Target, nitric oxide dioxygenase from Reichenbachiella: MTNTVAITPYNKKLVRATFWMVEPKADEAAEIFYTKLFEMSPELRPLFKGNMRDQGKRMMEMLSTVVKGLNTLDVLAPLVRSMGRRHVNYGIKTEHYNMAAAALMYSLKEELQENWNEEVESAWLEVYQTVSDIMQSA

Starting nanobody (VHH): EVQLVESGGGLVQAGGSLRLSCAASGFTFSTLASGWYRQAPGKQRVVVASIDSDGYTRYPDSVKGRFTISRDNAKNTVYLQMNSLKPEDTAVYYCAKVTLDGTISVHWGQGTQVTVSS

Predicted starting complex, target first:
């Protein structure tokens, strides 16, 4: 298995810069994400037990870890795969990762407003796809 | 503050074996994952073994069956047993750990040279 660090330095810079803008509004970003995700995929709602505010905080903490560790994703991969195994046990399927990508892009666009453009979207999709591939390789 | 120290590298004939150790100095509260990585001259660093907190291990096809990662949590030490070594295994080998001490952090060792002669 080869290293998954295919994300360009330019795209890493874009993701870090835009995440810095979103981080102060992390709770809001998480709320928008889950609202959109459940709108797109209502069948996912029953799979989420417990407090959605706490779930949102955990999601944003993981996102922060990934963004801060973009240069060392190969070292973070076992942690990411462990998370992927938990998602399988939870009932998450491959198509749900695609829906989650769309919901994440929607949430980031809402938070970033005029700072959102095609370059930023492409950078986030590259990061998301890399992480999603690791998660599903469990 | 946390430092990882690799040992066990060196020169070995093809077909031989080496055992690498990676000991943590400085205390950490928990290790979420550990791994061994190698970088040959002119090539990108690649993973050769990993182990997570649940004990799941993973190896690329190029070393599967020849390399074994293990750990001793009491000593904060992770090992790589390398058997049936080939000249293609020649590289600097690094250990890395992912730890949680309030935040998630990645730590690297200094690297140890492994040279496999034909």
């Amino acid at each position: 298995m080869t290293n998954t660090v295919a994300i360009t330095p330019y795209n890493k810079k874009l993701v870090r810069a835009t995440f810095w803008m979103v981080e102060p509004k992390a709770d809001e970003a998480a709320e928008i994400f889950y609202t959109k995700l459940f709108e797109m995929s209502p069948e996912l709602r029953p799979l989420f037990k417990g407090n959605m505010r706490d779930q949102g905080k955990r999601m944003m903490e993981m996102l922060s870890t990934v963004v801060k560790g973009l240069n060392t994703l190969d070292v973070l991969a076992p942690l990411v795969r462990s998370m992927g195994r938990r998602h399988v046990n939870y009932g998450i399927k491959t198509e749900h990762y695609n829906m989650a990508a769309a919901a994440l892009m929607y949430s980031l666009k809402e938070e970033l407003q005029e700072n959102w453009n095609e370059e930023v979207e492409s950078a986030w999709l590259e990061v998301y796809q890399t992480v999603s591939d690791i998660m599903q390789s469990a | 503050e946390v430092q990882l120290v690799e040992s066990g590298g060196g020169l070995v004939q093809a077909g031989g074996s080496l055992r690498l150790s990676c000991a943590a100095s400085g205390f950490t509260f928990s290790t979420l994952a550990s791994g061994w990585y190698r970088q040959a001259p002119g090539k990108q660093r690649v993973v050769v073994a990993s182990i997570d907190s649940d004990g799941y291990t993973r190896y690329p096809d190029s070393v599967k069956g020849r390399f074994t990662i293990s750990r001793d949590n009491a000593k904060n030490t992770v090992y790589l047993q390398m058997n049936s070594l080939k000249p293609e295994d020649t590289a600097v080998y690094y250990c890395a750990k992912v730890t949680l001490d309030g935040t998630i952090s990645v730590h690297w060792g200094q690297g140890t040279q492994v040279t496999v002669s034909s």

The site lay on a mainly helical surface. The nanobody covered a hydrophobic patch formed by target Val75, Leu76, Pro78 and Leu79, with salt bridges to target Asp74 and Arg85 at its margins. Numbering is sequential along each chain rather than by an antibody scheme, and residues not marked as the target's belong to the nanobody.

All structures and binding effects were computed, not measured. Each variant was built from and compared with the reference, the best design up to that point, initially the starting nanobody.

## Variant 1

Glutamine in place of Tyr56 (CDR2) and isoleucine in place of Val106 (CDR3) were predicted to be neutral. Gln56 still lay against target Arg85. Ile106 reached target Leu76 as well as Val75, without evident benefit, and the reference was unchanged.

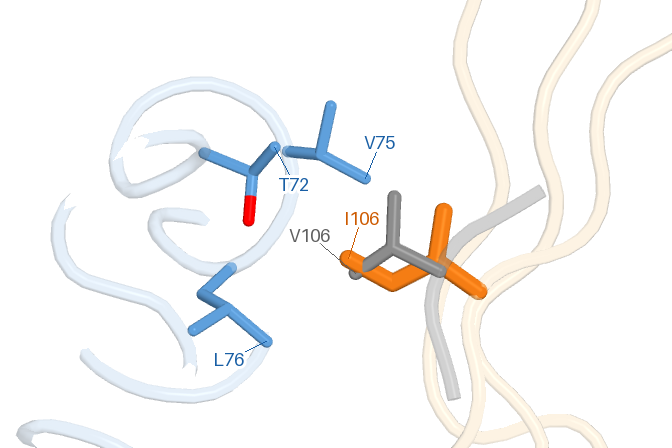
Isoleucine (orange) in place of Val106 (gray), with target Thr72, Val75 and Leu76 (blue). Dashes in these pictures mark polar contacts in a single prediction; only those that persist from model to model count as bonds in the text.

## Variant 2

Aspartate in place of Tyr56 and asparagine in place of Arg58, both in CDR2, were predicted to diminish binding greatly. Tyr56 had rested on target Arg85, and Arg58 had hydrogen-bonded to the backbone of target Ser137. No reliable pose emerged to explain the decline.

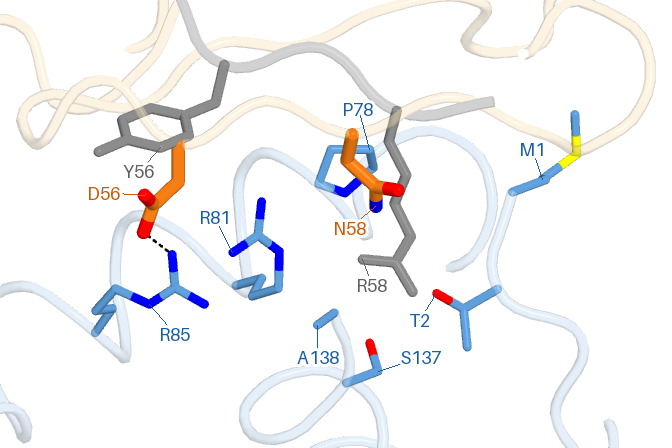
Asn58 and Asp56 mutations, with target Arg81, Arg85 and Ser137.

## Variant 3

Glutamate in place of Ser53 (CDR2) and arginine in place of Leu100 (CDR3) were predicted to boost binding. Neither original residue had engaged the target consistently. Glu53 only grazed target Ser82 and Arg86, whereas Arg100 formed a salt bridge with target Glu61, a plausible source of the gain, although neither mutation was tested alone. This variant became the reference.

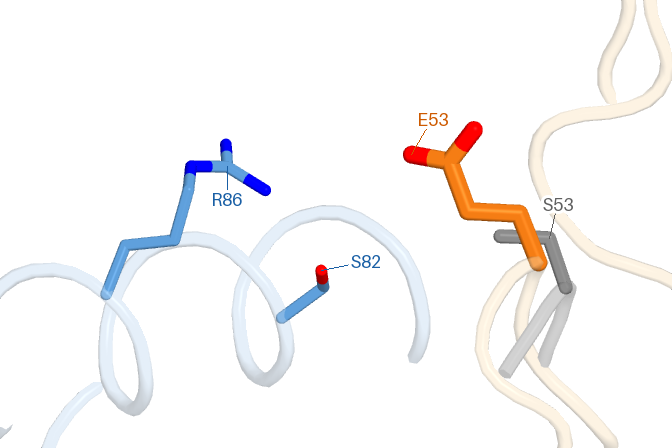
Glutamate in place of Ser53, with target Ser82 and Arg86.

## Variant 4

With threonine in place of Ser34 (CDR1) and glutamate in place of Arg58, the variant scored far below the reference. Position 34 made no lasting contact in either form. Glu58 replaced a like-charge pairing with salt bridges to target Arg81 and Arg85, but lost the hydrogen bond to target Ser137. Ser50 also lost its bond to target Arg81, and packing thinned elsewhere, perhaps outweighing the better charge match.

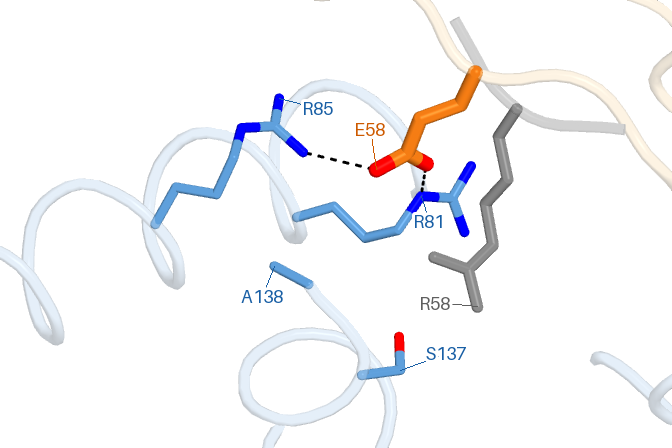
Glutamate in place of Arg58, with target Arg81, Arg85 and Ser137.

## Variant 5

Phenylalanine in place of Tyr56 and serine in place of Arg58 were predicted to be strongly deleterious. Phe56 preserved the contact with target Arg85. Ser58 scarcely reached target Arg81 and made no bond to target Ser137, suggesting that it was too short.

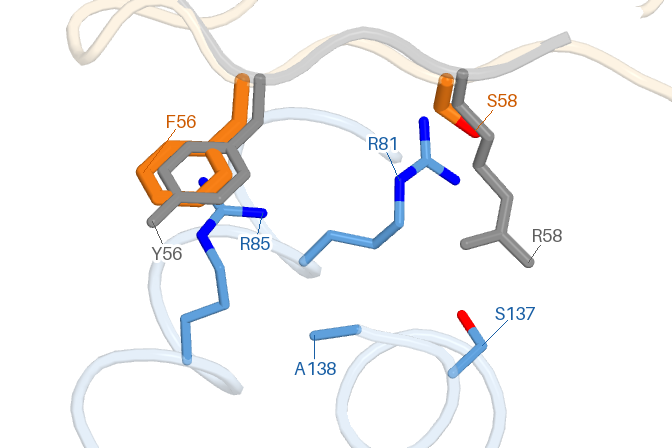
Ser58 and Phe56 mutations, with target Arg81, Arg85 and Ser137.

## Variant 6

Isoleucine in place of Ala33 (CDR1), with glutamate in place of Arg58, scored about level with the reference, which was retained. The pose shifted, and Glu58 again traded its backbone bond for salt bridges. Ile33 extended from target Pro78 to Leu79, and this added hydrophobic packing may have offset the cost of replacing Arg58.

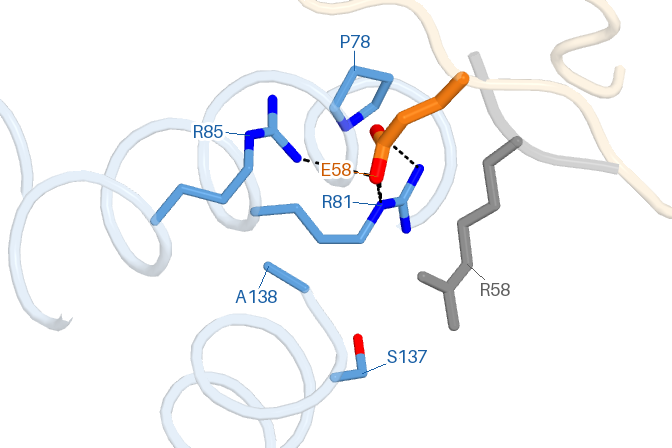
Glutamate in place of Arg58, with target Pro78, Arg81 and Arg85.

## Variant 7

The variant with glutamate in place of Arg58 and isoleucine in place of Val98 (CDR3) was predicted to bind much more weakly. Glu58 formed the same salt bridges but no longer packed against target Arg81 or bonded to target Ser137. Position 98 moved from target Val75 and Leu76 to Leu79, while Ala33 left target Pro78, so the new contacts apparently failed to make up for the losses.

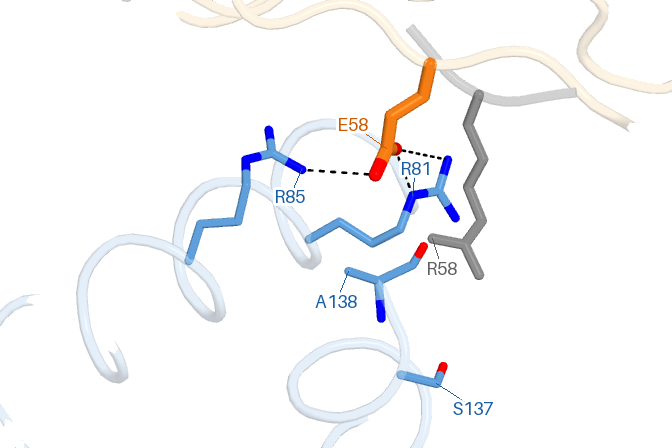
Glutamate in place of Arg58, with target Arg81, Arg85 and Ser137.

## Variant 8

Asparagine in place of Tyr56 and tyrosine in place of Arg100 were predicted to diminish binding. Asn56 stayed against target Arg85, but uncharged Tyr100 gave up the salt bridge to target Glu61 and found no stable partner. Ser50 and Asp52 also lost their packing on target Pro78, which may have added to the cost.

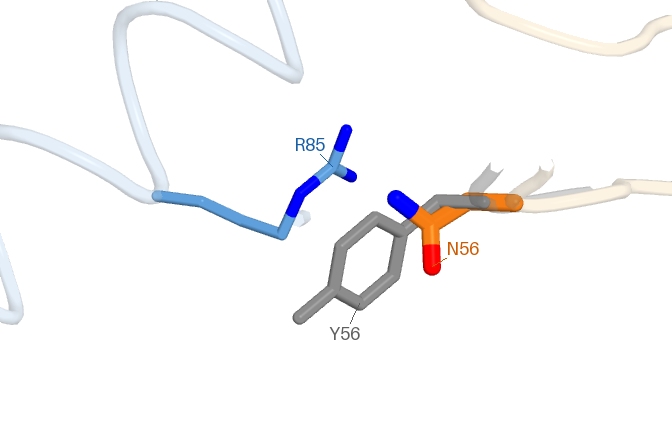
Asparagine in place of Tyr56, with target Arg85.

## Variant 9

In CDR3, leucine in place of Gly102 and arginine in place of Ile104 scored far below the reference. Position 102 exchanged a glancing contact with target Glu61 for one with target Lys68. Ile104 had packed against target Thr65 and Leu79, whereas Arg104 was disengaged, consistent with a charge being ill-suited to that surface. The Arg100 salt bridge also disappeared.

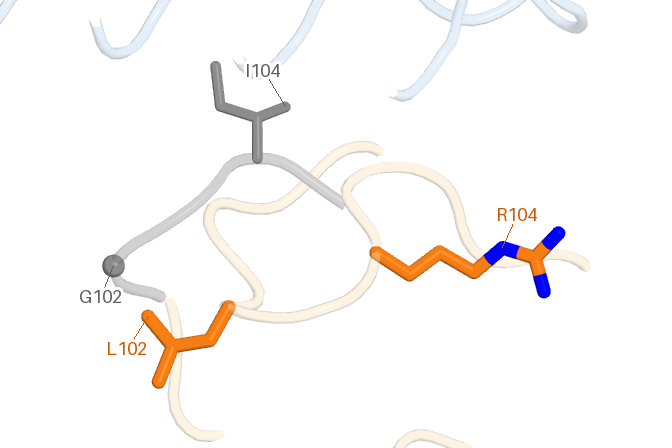
Arg104 and Leu102 mutations, with the reference nanobody superposed on the new pose.

## Variant 10

Tyrosine in place of Leu32 (CDR1) and leucine in place of Ser50 (CDR2) were predicted to be highly deleterious. The nanobody adopted a different pose, in which Tyr32 had left target Leu79 and position 50 met target Ala17, Trp20 and Met21 instead of Pro78 and Arg81. The larger side chains may not have fitted the original interface.

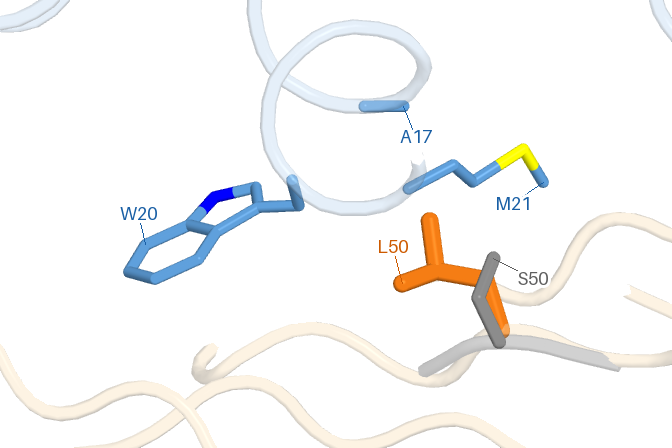
Leucine in place of Ser50, with target Ala17, Trp20 and Met21 and the reference nanobody superposed on the new pose.

## Variant 11

With isoleucine in place of both Ala33 and Val98, the nanobody was predicted to bind more tightly. Ile33 kept target Pro78 and added Leu79, which Ile98 also contacted after leaving target Val75 and Leu76. Framework Val47 replaced Asp52 against target Pro78. Ser50 lost its hydrogen bond to target Arg81, while Tyr37 gained one to the backbone of target Val75 and Asp52 one to target Ser82. Fuller enclosure of the hydrophobic patch, with Arg58 intact, probably explained the gain. This variant became the reference.

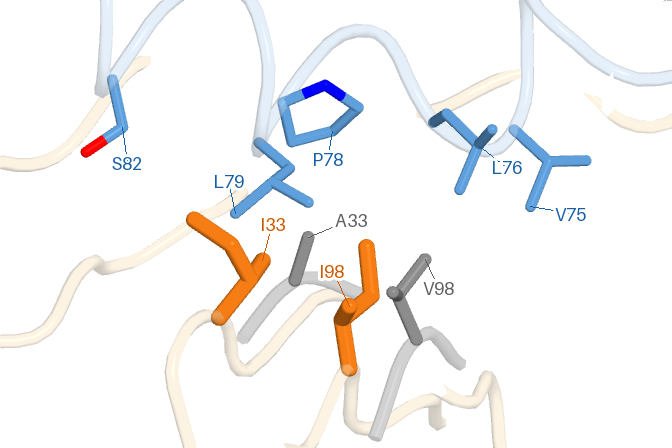
Ile98 and Ile33 mutations, with target Val75, Leu76, Pro78 and Leu79.

## Variant 12

Tyrosine in place of Leu32 and threonine in place of Asp52 (CDR2) were predicted to diminish binding sharply. Leu32 had packed against target Leu79, and Asp52 had hydrogen-bonded to target Ser82. The variant could not be placed with confidence, leaving the cause unresolved.

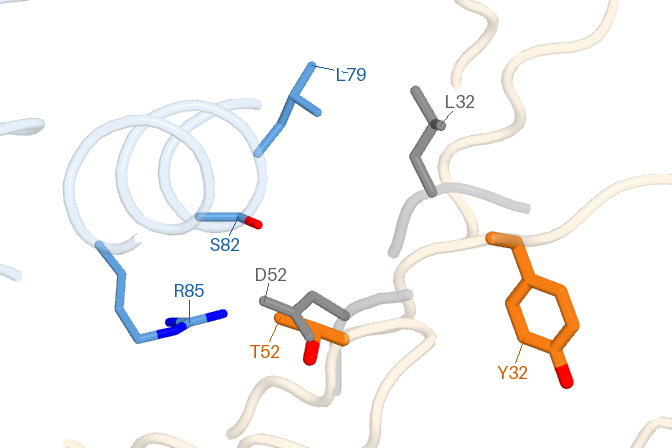
Thr52 and Tyr32 mutations, with target Leu79, Ser82 and Arg85.

## Variant 13

Glycine in place of Asp54 (CDR2) and glutamate in place of Ile104 scored far below the reference. Asp54 had only brushed target Arg86, whereas Ile104 had lain against target Glu61, Thr65 and Leu79. The new pose was uncertain, but a carboxylate between an acid and a leucine would be expected to fit poorly.

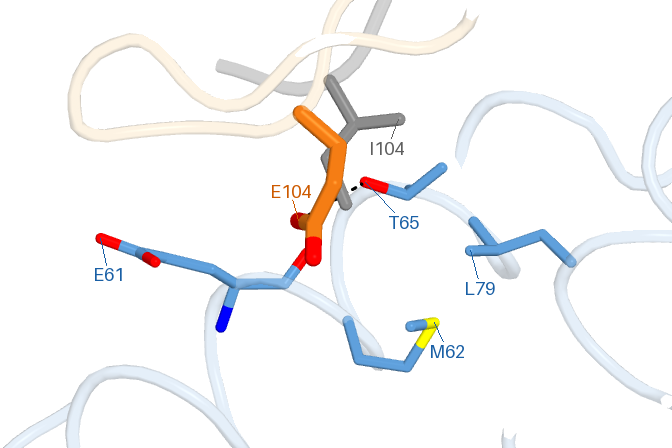
Glutamate in place of Ile104, with target Glu61, Thr65 and Leu79.

## Variant 14

Lysine in place of Arg58 and aspartate in place of Arg100 were predicted to be deleterious. Arg58 had bonded to the backbones of target Ser137 and Ala138, and Lys58 kept only the former. Arg100 had paired with target Glu61 despite lying against the target's own Arg58. Asp100 instead brought a like charge near that glutamate, probably turning attraction into repulsion.

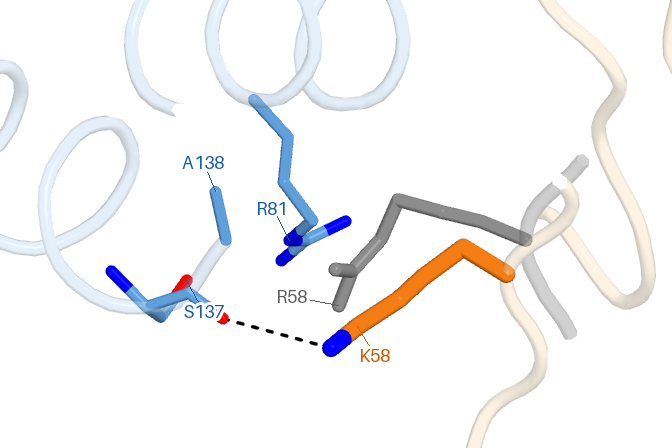
Lysine in place of Arg58, with target Arg81, Ser137 and Ala138.

## Variant 15

With tryptophan in place of Leu32 and tyrosine in place of Gly102, the variant was predicted to bind far more weakly. Tyr102, like glycine, hardly reached target Glu61. Trp32 lost target Leu79 and Asp52 lost its bond to target Ser82, suggesting that the added bulk disturbed the fit despite new contacts elsewhere.

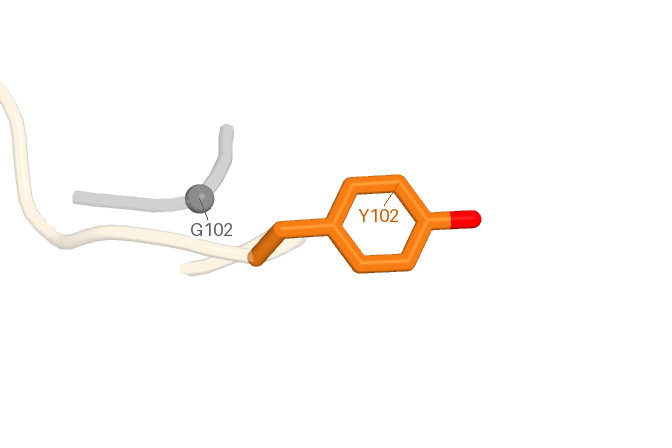
Tyrosine in place of Gly102.

## Variant 16

Tyrosine in place of Ile104 and methionine in place of Val106 were predicted to diminish binding greatly. Tyr104 kept isoleucine's partners and added target Met62, and Met106 remained on target Val75. Although Arg100 lost its packing against target Glu61, the contacts did not explain so large a decline.

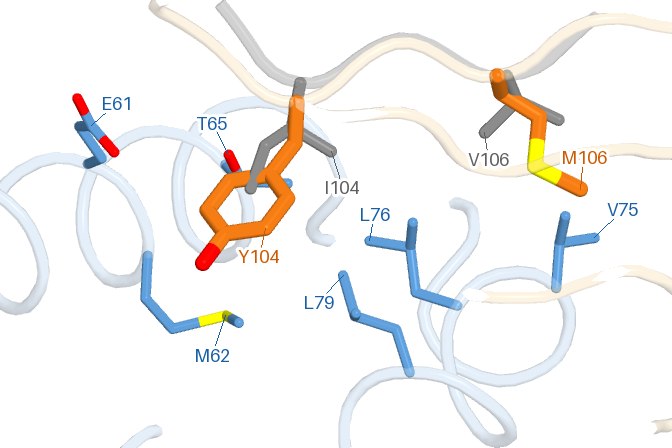
Tyr104 and Met106 mutations, with target Glu61, Met62, Thr65, Val75 and Leu79.

## Variant 17

Glutamate in place of Ile33 and leucine in place of Ile104 scored far below the reference. Both isoleucines had touched target Leu79, and the variant yielded no dependable pose. A charge facing target Pro78 and Leu79 was a likely liability, though leucine's different shape may also have mattered.

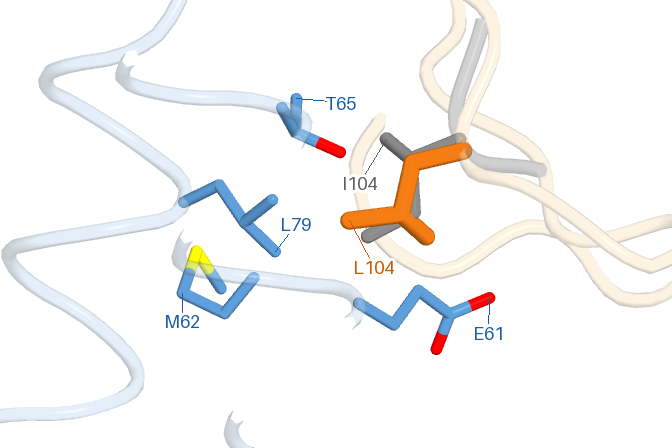
Leucine in place of Ile104, with target Glu61, Thr65 and Leu79.

## Final design and site preferences

The best design overall was variant 11: EVQLVESGGGLVQAGGSLRLSCAASGFTFSTLISGWYRQAPGKQRVVVASIDEDGYTRYPDSVKGRFTISRDNAKNTVYLQMNSLKPEDTAVYYCAKITRDGTISVHWGQGTQVTVSS

It carried Ile33, Glu53, Ile98 and Arg100, had a confidently modelled interface, and was predicted to bind much more tightly than the starting nanobody.

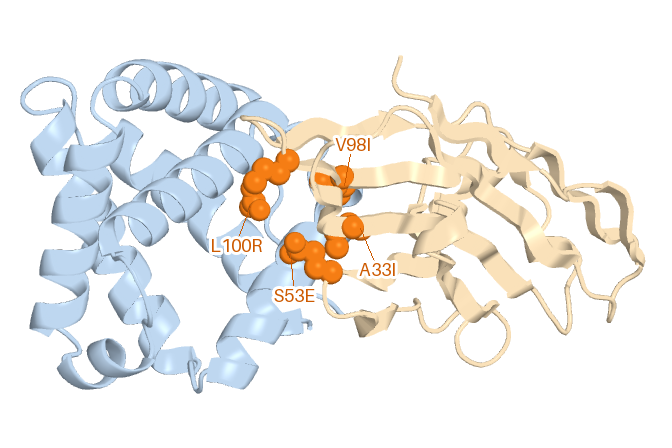
The final complex, with the target pale blue, the nanobody pale orange and the mutated side chains as orange spheres.

The predictions favored aliphatic side chains over the hydrophobic patch. Leu32, Ile33, Ile98 and Ile104 surrounded target Leu79, while Ile33, Val47 and the small Ser50 met target Pro78. Val106 and framework Tyr37 and Trp108 covered target Val75. At the rim, the predictions favored a positive Arg100 opposite target Glu61, a hydrogen-bonding Asp52 at target Ser82, and a long donor, Arg58, reaching the target's C-terminal backbone. Position 56 appeared to accept tyrosine or glutamine against target Arg85.

Because mutations came in pairs, the features to avoid could only be inferred: aromatics at position 32, charge at 33 or 104, bulk at 50 or 102, and loss of Arg100. Every variant that replaced Ile104 scored far lower, and none that replaced Arg58 scored higher, even when the exchange created new salt bridges.